Engineer: The target is a DUF922 domain-containing protein from Fulvivirga.

Target sequence: MAQTDSQKYIEWTPSYQLNWNDFAGQPGAGAIGDAGTAVAIKAKPYIEKSKIHYIVHALFDKHKSWYRDKSPSLLAHEQLHFDLAELYARKARKKIIEIALTGETDLKVYNQAVQKILNESNMIDRQYDAETLHGSITKKQQEWKERVDKELIALQSYTDQRVDLK

Starting minibinder sequence: NDEELTELAKEALELLKAKKAELKREGEDLRVVDLMMGFVRYRLEYGPSDPDKENSVQGLNENNVEAIEEFVKQ

This is the structural model for those sequences.
Amino acid sequence: MAQTDSQKYIEWTPSYQLNWNDFAGQPGAGAIGDAGTAVAIKAKPYIEKSKIHYIVHALFDKHKSWYRDKSPSLLAHEQLHFDLAELYARKARKKIIEIALTGETDLKVYNQAVQKILNESNMIDRQYDAETLHGSITKKQQEWKERVDKELIALQSYTDQRVDLK
Amino acid sequence: NDEELTELAKEALELLKAKKAELKREGEDLRVVDLMMGFVRYRLEYGPSDPDKENSVQGLNENNVEAIEEFVKQ
Repeated sequence: MAQTDSQKYIEWTPSYQLNWNDFAGQPGAGAIGDAGTAVAIKAKPYIEKSKIHYIVHALFDKHKSWYRDKSPSLLAHEQLHFDLAELYARKARKKIIEIALTGETDLKVYNQAVQKILNESNMIDRQYDAETLHGSITKKQQEWKERVDKELIALQSYTDQRVDLK
Repeated sequence: NDEELTELAKEALELLKAKKAELKREGEDLRVVDLMMGFVRYRLEYGPSDPDKENSVQGLNENNVEAIEEFVKQ
């Protein structure tokens, strides 16, 4: 995991599923529910050998993620928070490519467009918990799972976290 | 350390300006140097990024400056 603190973070990959041992934190004061998942999407431009690229990671924060109860259905609910982070990372990677194809060289244009997508992920994450009542409404949980899986497949061309600008 | 990176970014910008003038004289493609200048200018205009902010775009670091310095030497 290039330039990611692996003691704190797990990078999303197609082959890795979270387990409860990854939830190494404690619930904060007033935390609601039986588990909480802290995710982060980090977009970082890099310069390497006369090339500029972005790396866009979807990250699970082990130290800020916690549980009070351990059940497979609850774990699946928390996993989907992580899958949503990857979905929005793929949307950001797609947006970077779209802007690059216009020939844009002003990094403000890239960074503002990407940050807008990352801000939207916060809203979608809250909507997911509200609609599923933190995973307790099985039908809503299933609907969200099917939607996210479908959207991830639709964006599978953007699975590679590295996005070249030229 | 942010103050040091700011001074490094200012120096990198001047190196990139000189490199751009060279590339322009040679009729070379300016897109890469323009992107690098944009990266440096963004850091100078908006300041350091917060490494602890979730769901964020992160900015210029010392490794990026070193890469720019190597680029301009070509």

Analyst: Every structure and binding effect discussed here is a computer prediction, not a measurement.

Engineer: With the starting binder as the reference, what does the mutation F39W do?

Analyst: It is predicted to destabilize the complex. Phe39, in binder helix 2, rests against the target's Pro45, Ile47 and Leu107, and tryptophan reaches the same hydrophobic patch. Contacts shift elsewhere, with binder Asp29 losing its salt bridge to target Lys166, so the larger ring may alter how the helix sits.

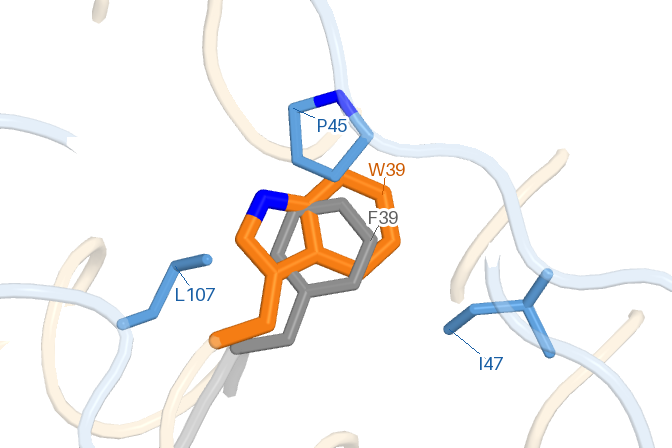
F39W beside target Pro45, Ile47 and Leu107, with the old side chain in gray, the new one in orange and target residues in blue. In every panel, a dashed line is a polar contact in that particular model; a bond that most other predictions lack is treated as absent in the text.

Engineer: What about E45N/G59L?

Analyst: Predicted affinity falls sharply. Glu45 in binder helix 2 forms a salt bridge with target Lys108, which neutral asparagine gives up. Binder loop position 59 has no lasting target contact as glycine or leucine. The lost charge or a less flexible loop could be responsible, but the design doesn't separate them.

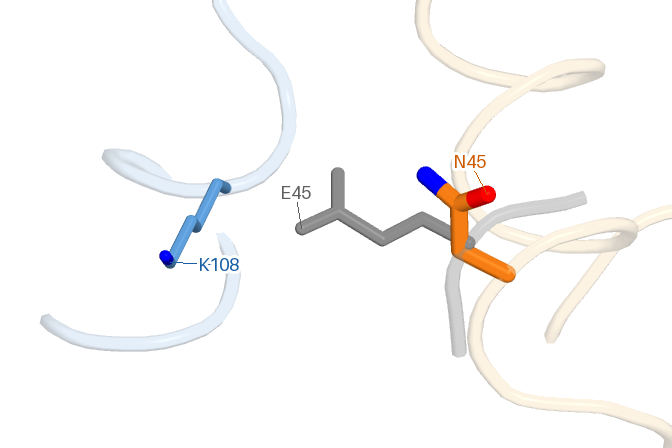
E45N, shown with target Lys108.

Engineer: And E28R?

Analyst: The design ranks about level with the reference, which stays. Neither side chain at this binder loop position engages the target steadily, which probably explains why reversing the charge matters so little.

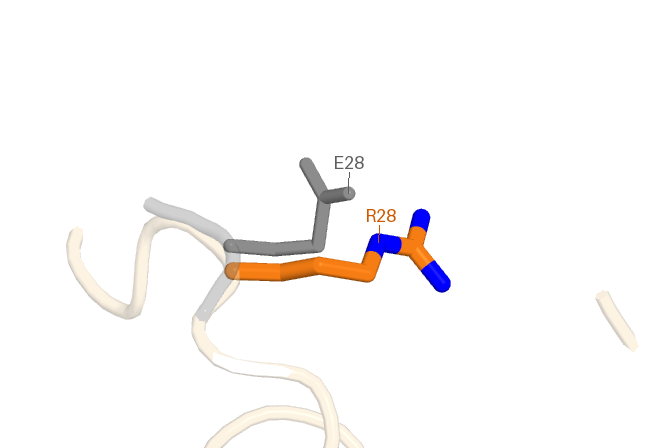
E28R, with no target residue near enough to be drawn.

Engineer: How does L35F fare?

Analyst: It is predicted to diminish binding greatly. Leu35 in binder helix 2 nestles among the target's Ile52, Thr105 and Leu165. Phenylalanine also reaches target Leu107 and Tyr110, but binder Asp29 and Val32 lose target Lys166, and binder Arg31 loses its hydrogen bond to the backbone of target Ala100. The ring may be too bulky, displacing this end of the helix.

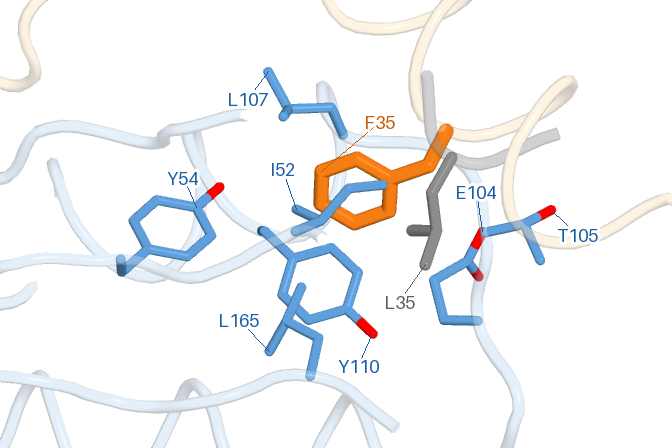
L35F among target residues including Ile52, Thr105, Leu107, Tyr110 and Leu165.

Engineer: What happens with Y46V?

Analyst: That design ranks lower. The binder's Tyr46, in helix 2, lies against target Lys108, while valine makes no steady contact. An aromatic ring can cover the hydrocarbon part of a lysine, and valine is probably too short to do so.

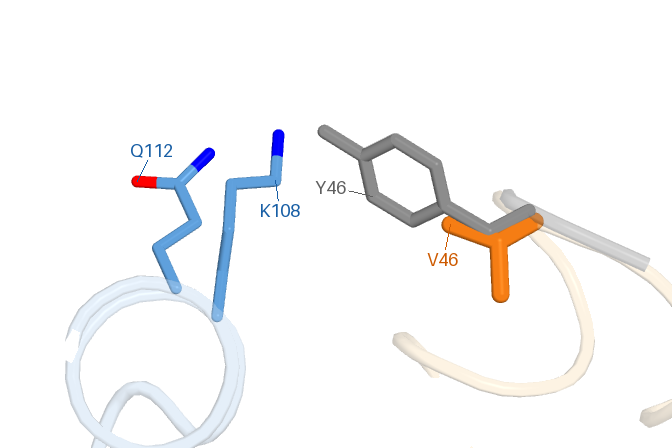
Y46V near target Lys108 and Gln112.

Engineer: What about E54P/N61D?

Analyst: This pair is predicted to boost binding, and the design becomes the reference. Both positions are in binder loops. Pro54 keeps the contact with target Ala40 but gives up the salt bridge from Glu54 to target Lys64. Asn61 only grazes target Lys44, whereas Asp61 forms a salt bridge with it. Binder Asn64 also gains contact with the target's Tyr46 and Ile47. The new charge pair and a stiffer loop are both plausible causes, and neither is isolated.

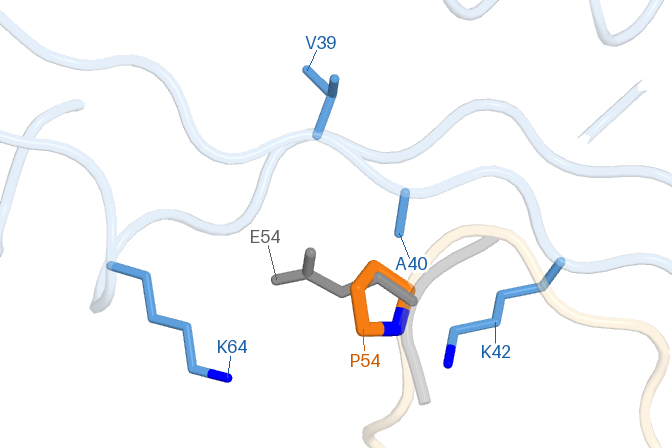
E54P with target Val39, Ala40, Lys42 and Lys64.

Engineer: On that reference, what does F39H do?

Analyst: Predicted affinity falls. Here binder Phe39 touches the target's Pro45, Tyr46, Ile47 and Leu107, and histidine retains only Pro45 and Leu107. Since tryptophan also ranks lower, the patch seems to prefer a nonpolar ring of phenylalanine's size.

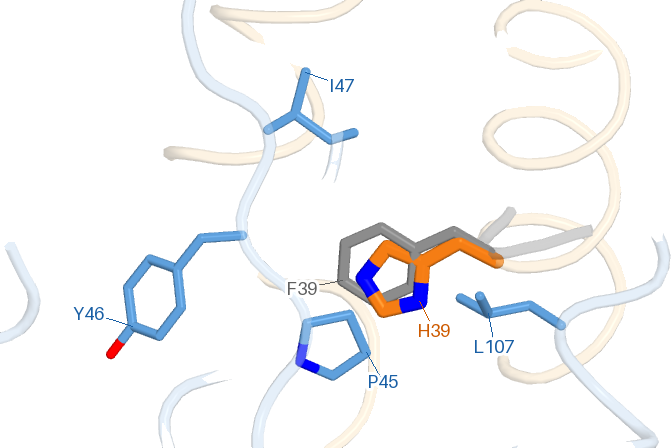
F39H beside target Pro45, Tyr46, Ile47 and Leu107.

Engineer: And P51E/P54D?

Analyst: Together they are predicted to destabilize the complex. In this binder loop, position 51 keeps its backbone hydrogen bond to target Lys42, and position 54 still meets target Ala40. However, binder Lys53 loses its backbone bond to Lys42, and binder Asn64 lets go of target Tyr46 and Ile47. Removing both prolines may loosen the loop, though the added charges could also matter.

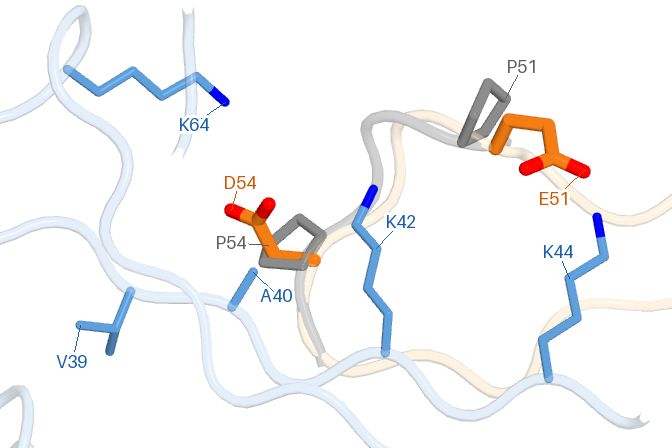
P51E/P54D with target Val39, Ala40, Lys42, Lys44 and Lys64.

Engineer: How does Y46L compare?

Analyst: It ranks lower than the reference. Binder Tyr46 here leans on target Lys108 and hydrogen-bonds to target Gln112, and leucine does neither. Taken with valine, this suggests that hydrophobic character alone cannot replace tyrosine's reach and ring.

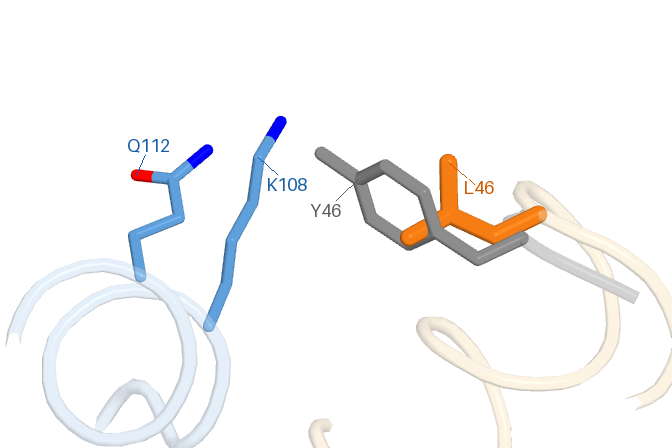
Y46L near target Lys108 and Gln112.

Engineer: What comes of R31W/P54I?

Analyst: Predicted affinity falls steeply. Arg31 in binder helix 2 donates hydrogen bonds to the backbone of target Ala100 and Leu165. Tryptophan spreads over the target's Ala100, Gly103, Glu104, Thr105 and Lys166 without those bonds. Binder Ile54 keeps the contact with target Ala40 but lacks proline's rigidity. Either mutation could account for the loss.

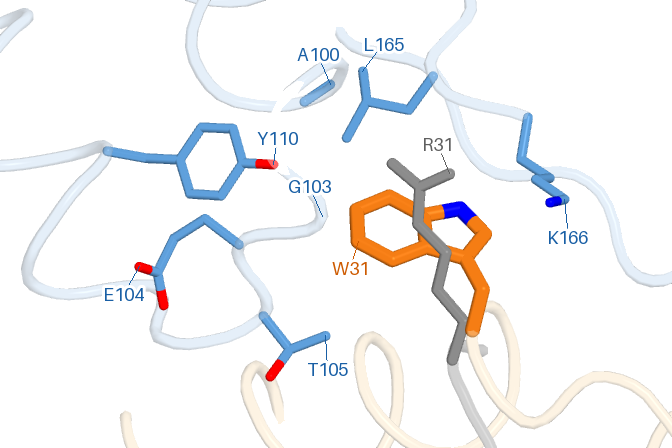
R31W among target residues including Ala100, Gly103, Thr105, Leu165 and Lys166.

Engineer: What does N64D do?

Analyst: It is predicted to stabilize the complex and is carried into the reference. Asn64 in binder helix 3 touches target Tyr46 and hydrogen-bonds to the backbone of target Ile47. Aspartate, nearly identical in shape, does the same and adds a salt bridge to target Lys44, which also gains a hydrogen bond with the backbone of binder Gly59. The benefit likely comes from adding a complementary charge while preserving the fit.

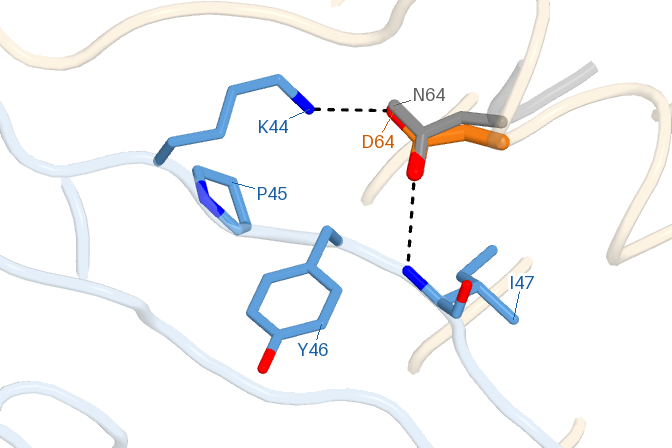
N64D with target Lys44, Pro45, Tyr46 and Ile47.

Engineer: And D64L at the same position?

Analyst: The design ranks far lower. Leucine lies along the target's Pro45, Tyr46 and Ile47, but its side chain can form neither the salt bridge to Lys44 nor the hydrogen bond to Ile47. Polar partnering appears to matter more here than nonpolar contact.

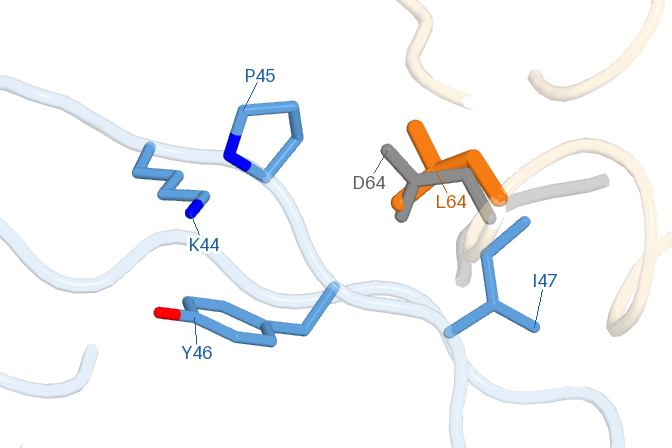
D64L with target Lys44, Pro45, Tyr46 and Ile47.

Engineer: How about K53D/L60W?

Analyst: These mutations are predicted to diminish binding substantially. Both lie in binder loops. Asp53 makes a backbone hydrogen bond to target Lys42, which Lys53 only brushes in this reference, and position 60 stays at the fringe of target Lys44. Binder Asp61, though, loses its salt bridge to Lys44. That may contribute, but it can't be assigned to either mutation.

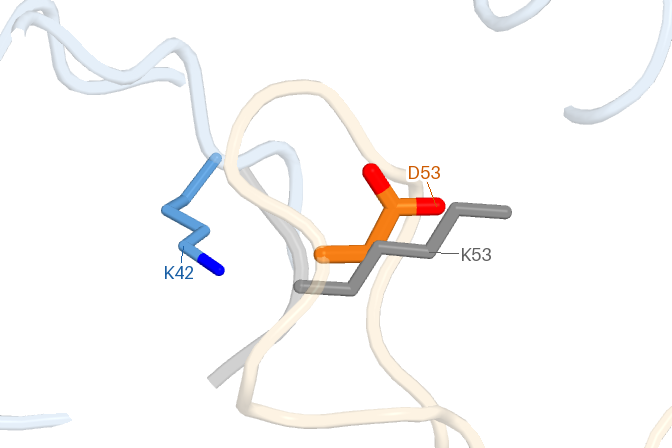
K53D beside target Lys42.

Engineer: What is the effect of G38S?

Analyst: Predicted affinity rises, making this design the reference. Gly38 in binder helix 2 hardly reaches target Thr105 and Leu107. Serine fits against the target's Asp106 and Leu107, hydrogen-bonding to Asp106 and to the Leu107 backbone. Its small hydroxyl side chain seems to fill a gap lined with polar partners.

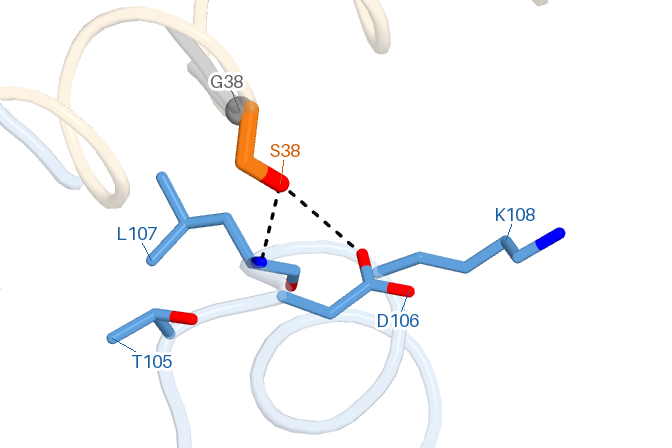
G38S with target Thr105, Asp106, Leu107 and Lys108.

Engineer: What about L35T?

Analyst: Predicted binding is essentially unchanged, so the reference keeps Leu35. Threonine holds on to target Ile52 and Thr105 and loses Leu165, while binder Met36 picks up Ile52 as binder Phe39 releases it. Given the phenylalanine result, position 35 seems to tolerate a smaller side chain more readily than a larger one.

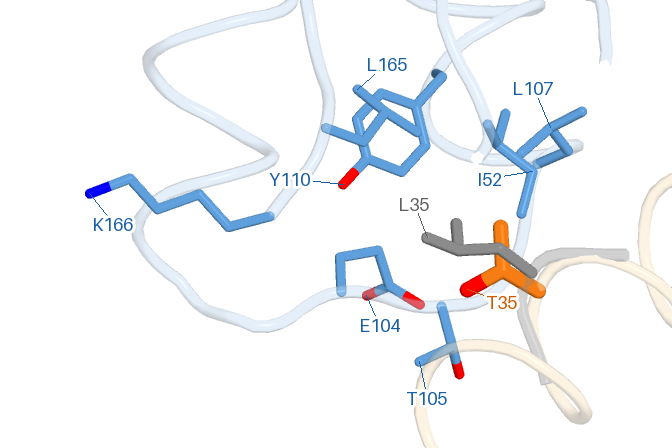
L35T among target residues including Ile52, Thr105 and Leu165.

Engineer: And N55M?

Analyst: It ranks about the same and is not kept. Asn55, in the loop before the binder's strand, hydrogen-bonds to target Asn122 and the Ile41 backbone. Methionine exchanges those bonds for nonpolar contact with target Val39, Ala40, Ile41 and Leu118, while binder Pro54 gains a backbone bond to Ile41. The gains and losses appear to cancel.

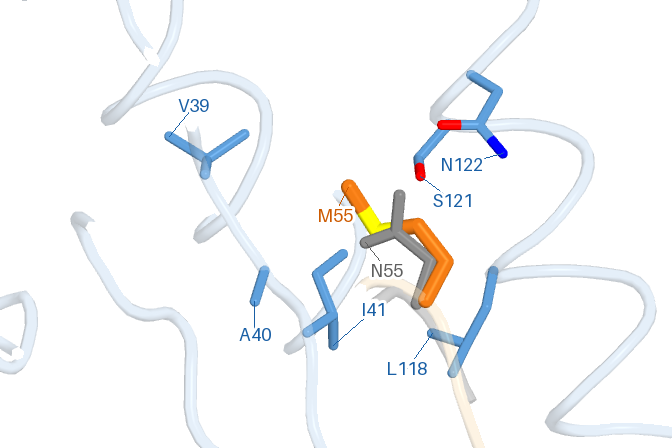
N55M with target Val39, Ala40, Ile41, Leu118, Ser121 and Asn122.

Engineer: Which design is best overall?

Analyst: The one carrying G38S/E54P/N61D/N64D. It ranks far higher than the start, and its interface is predicted with confidence.

Final sequence: NDEELTELAKEALELLKAKKAELKREGEDLRVVDLMMSFVRYRLEYGPSDPDKPNSVQGLDENDVEAIEEFVKQ

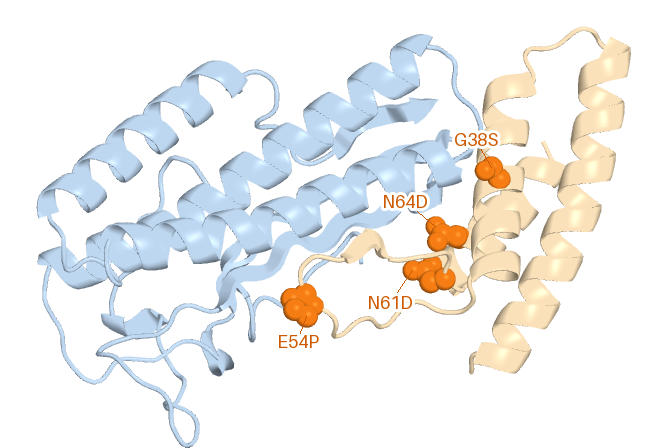
The final complex, with the target in pale blue, the binder in pale orange and the side chains that differ from the start as orange spheres.

Engineer: So what does this target want from a binder?

Analyst: The predictions favor a hydrophobic helix face beside a short paired strand. Binder Ser56 and Gln58 pair backbones with the target strand at Ile41 and Ala43, and binder Val57 meets the target helix around Val114, although no mutation probes those positions. On binder helix 2, the preferred residues are phenylalanine at 39 for target Pro45, Ile47 and Leu107, tyrosine at 46 for target Lys108, serine at 38 for target Asp106, and a modestly sized leucine or threonine at 35.

Near target Lys44, the predictions favor negative charge, most clearly aspartate at binder position 64. Binder Asp61 and Pro54 are supported only as a pair, and position 55 accepts asparagine or methionine.

They disfavor a bulky ring at binder position 35, tryptophan or histidine at 39, valine or leucine at 46, and leucine at 64. Replacing binder Arg31, Glu45 or the loop prolines also looks risky, though that evidence comes from paired mutations. Touching more of the target does not by itself raise predicted affinity, especially when hydrogen bonds or salt bridges are lost in exchange.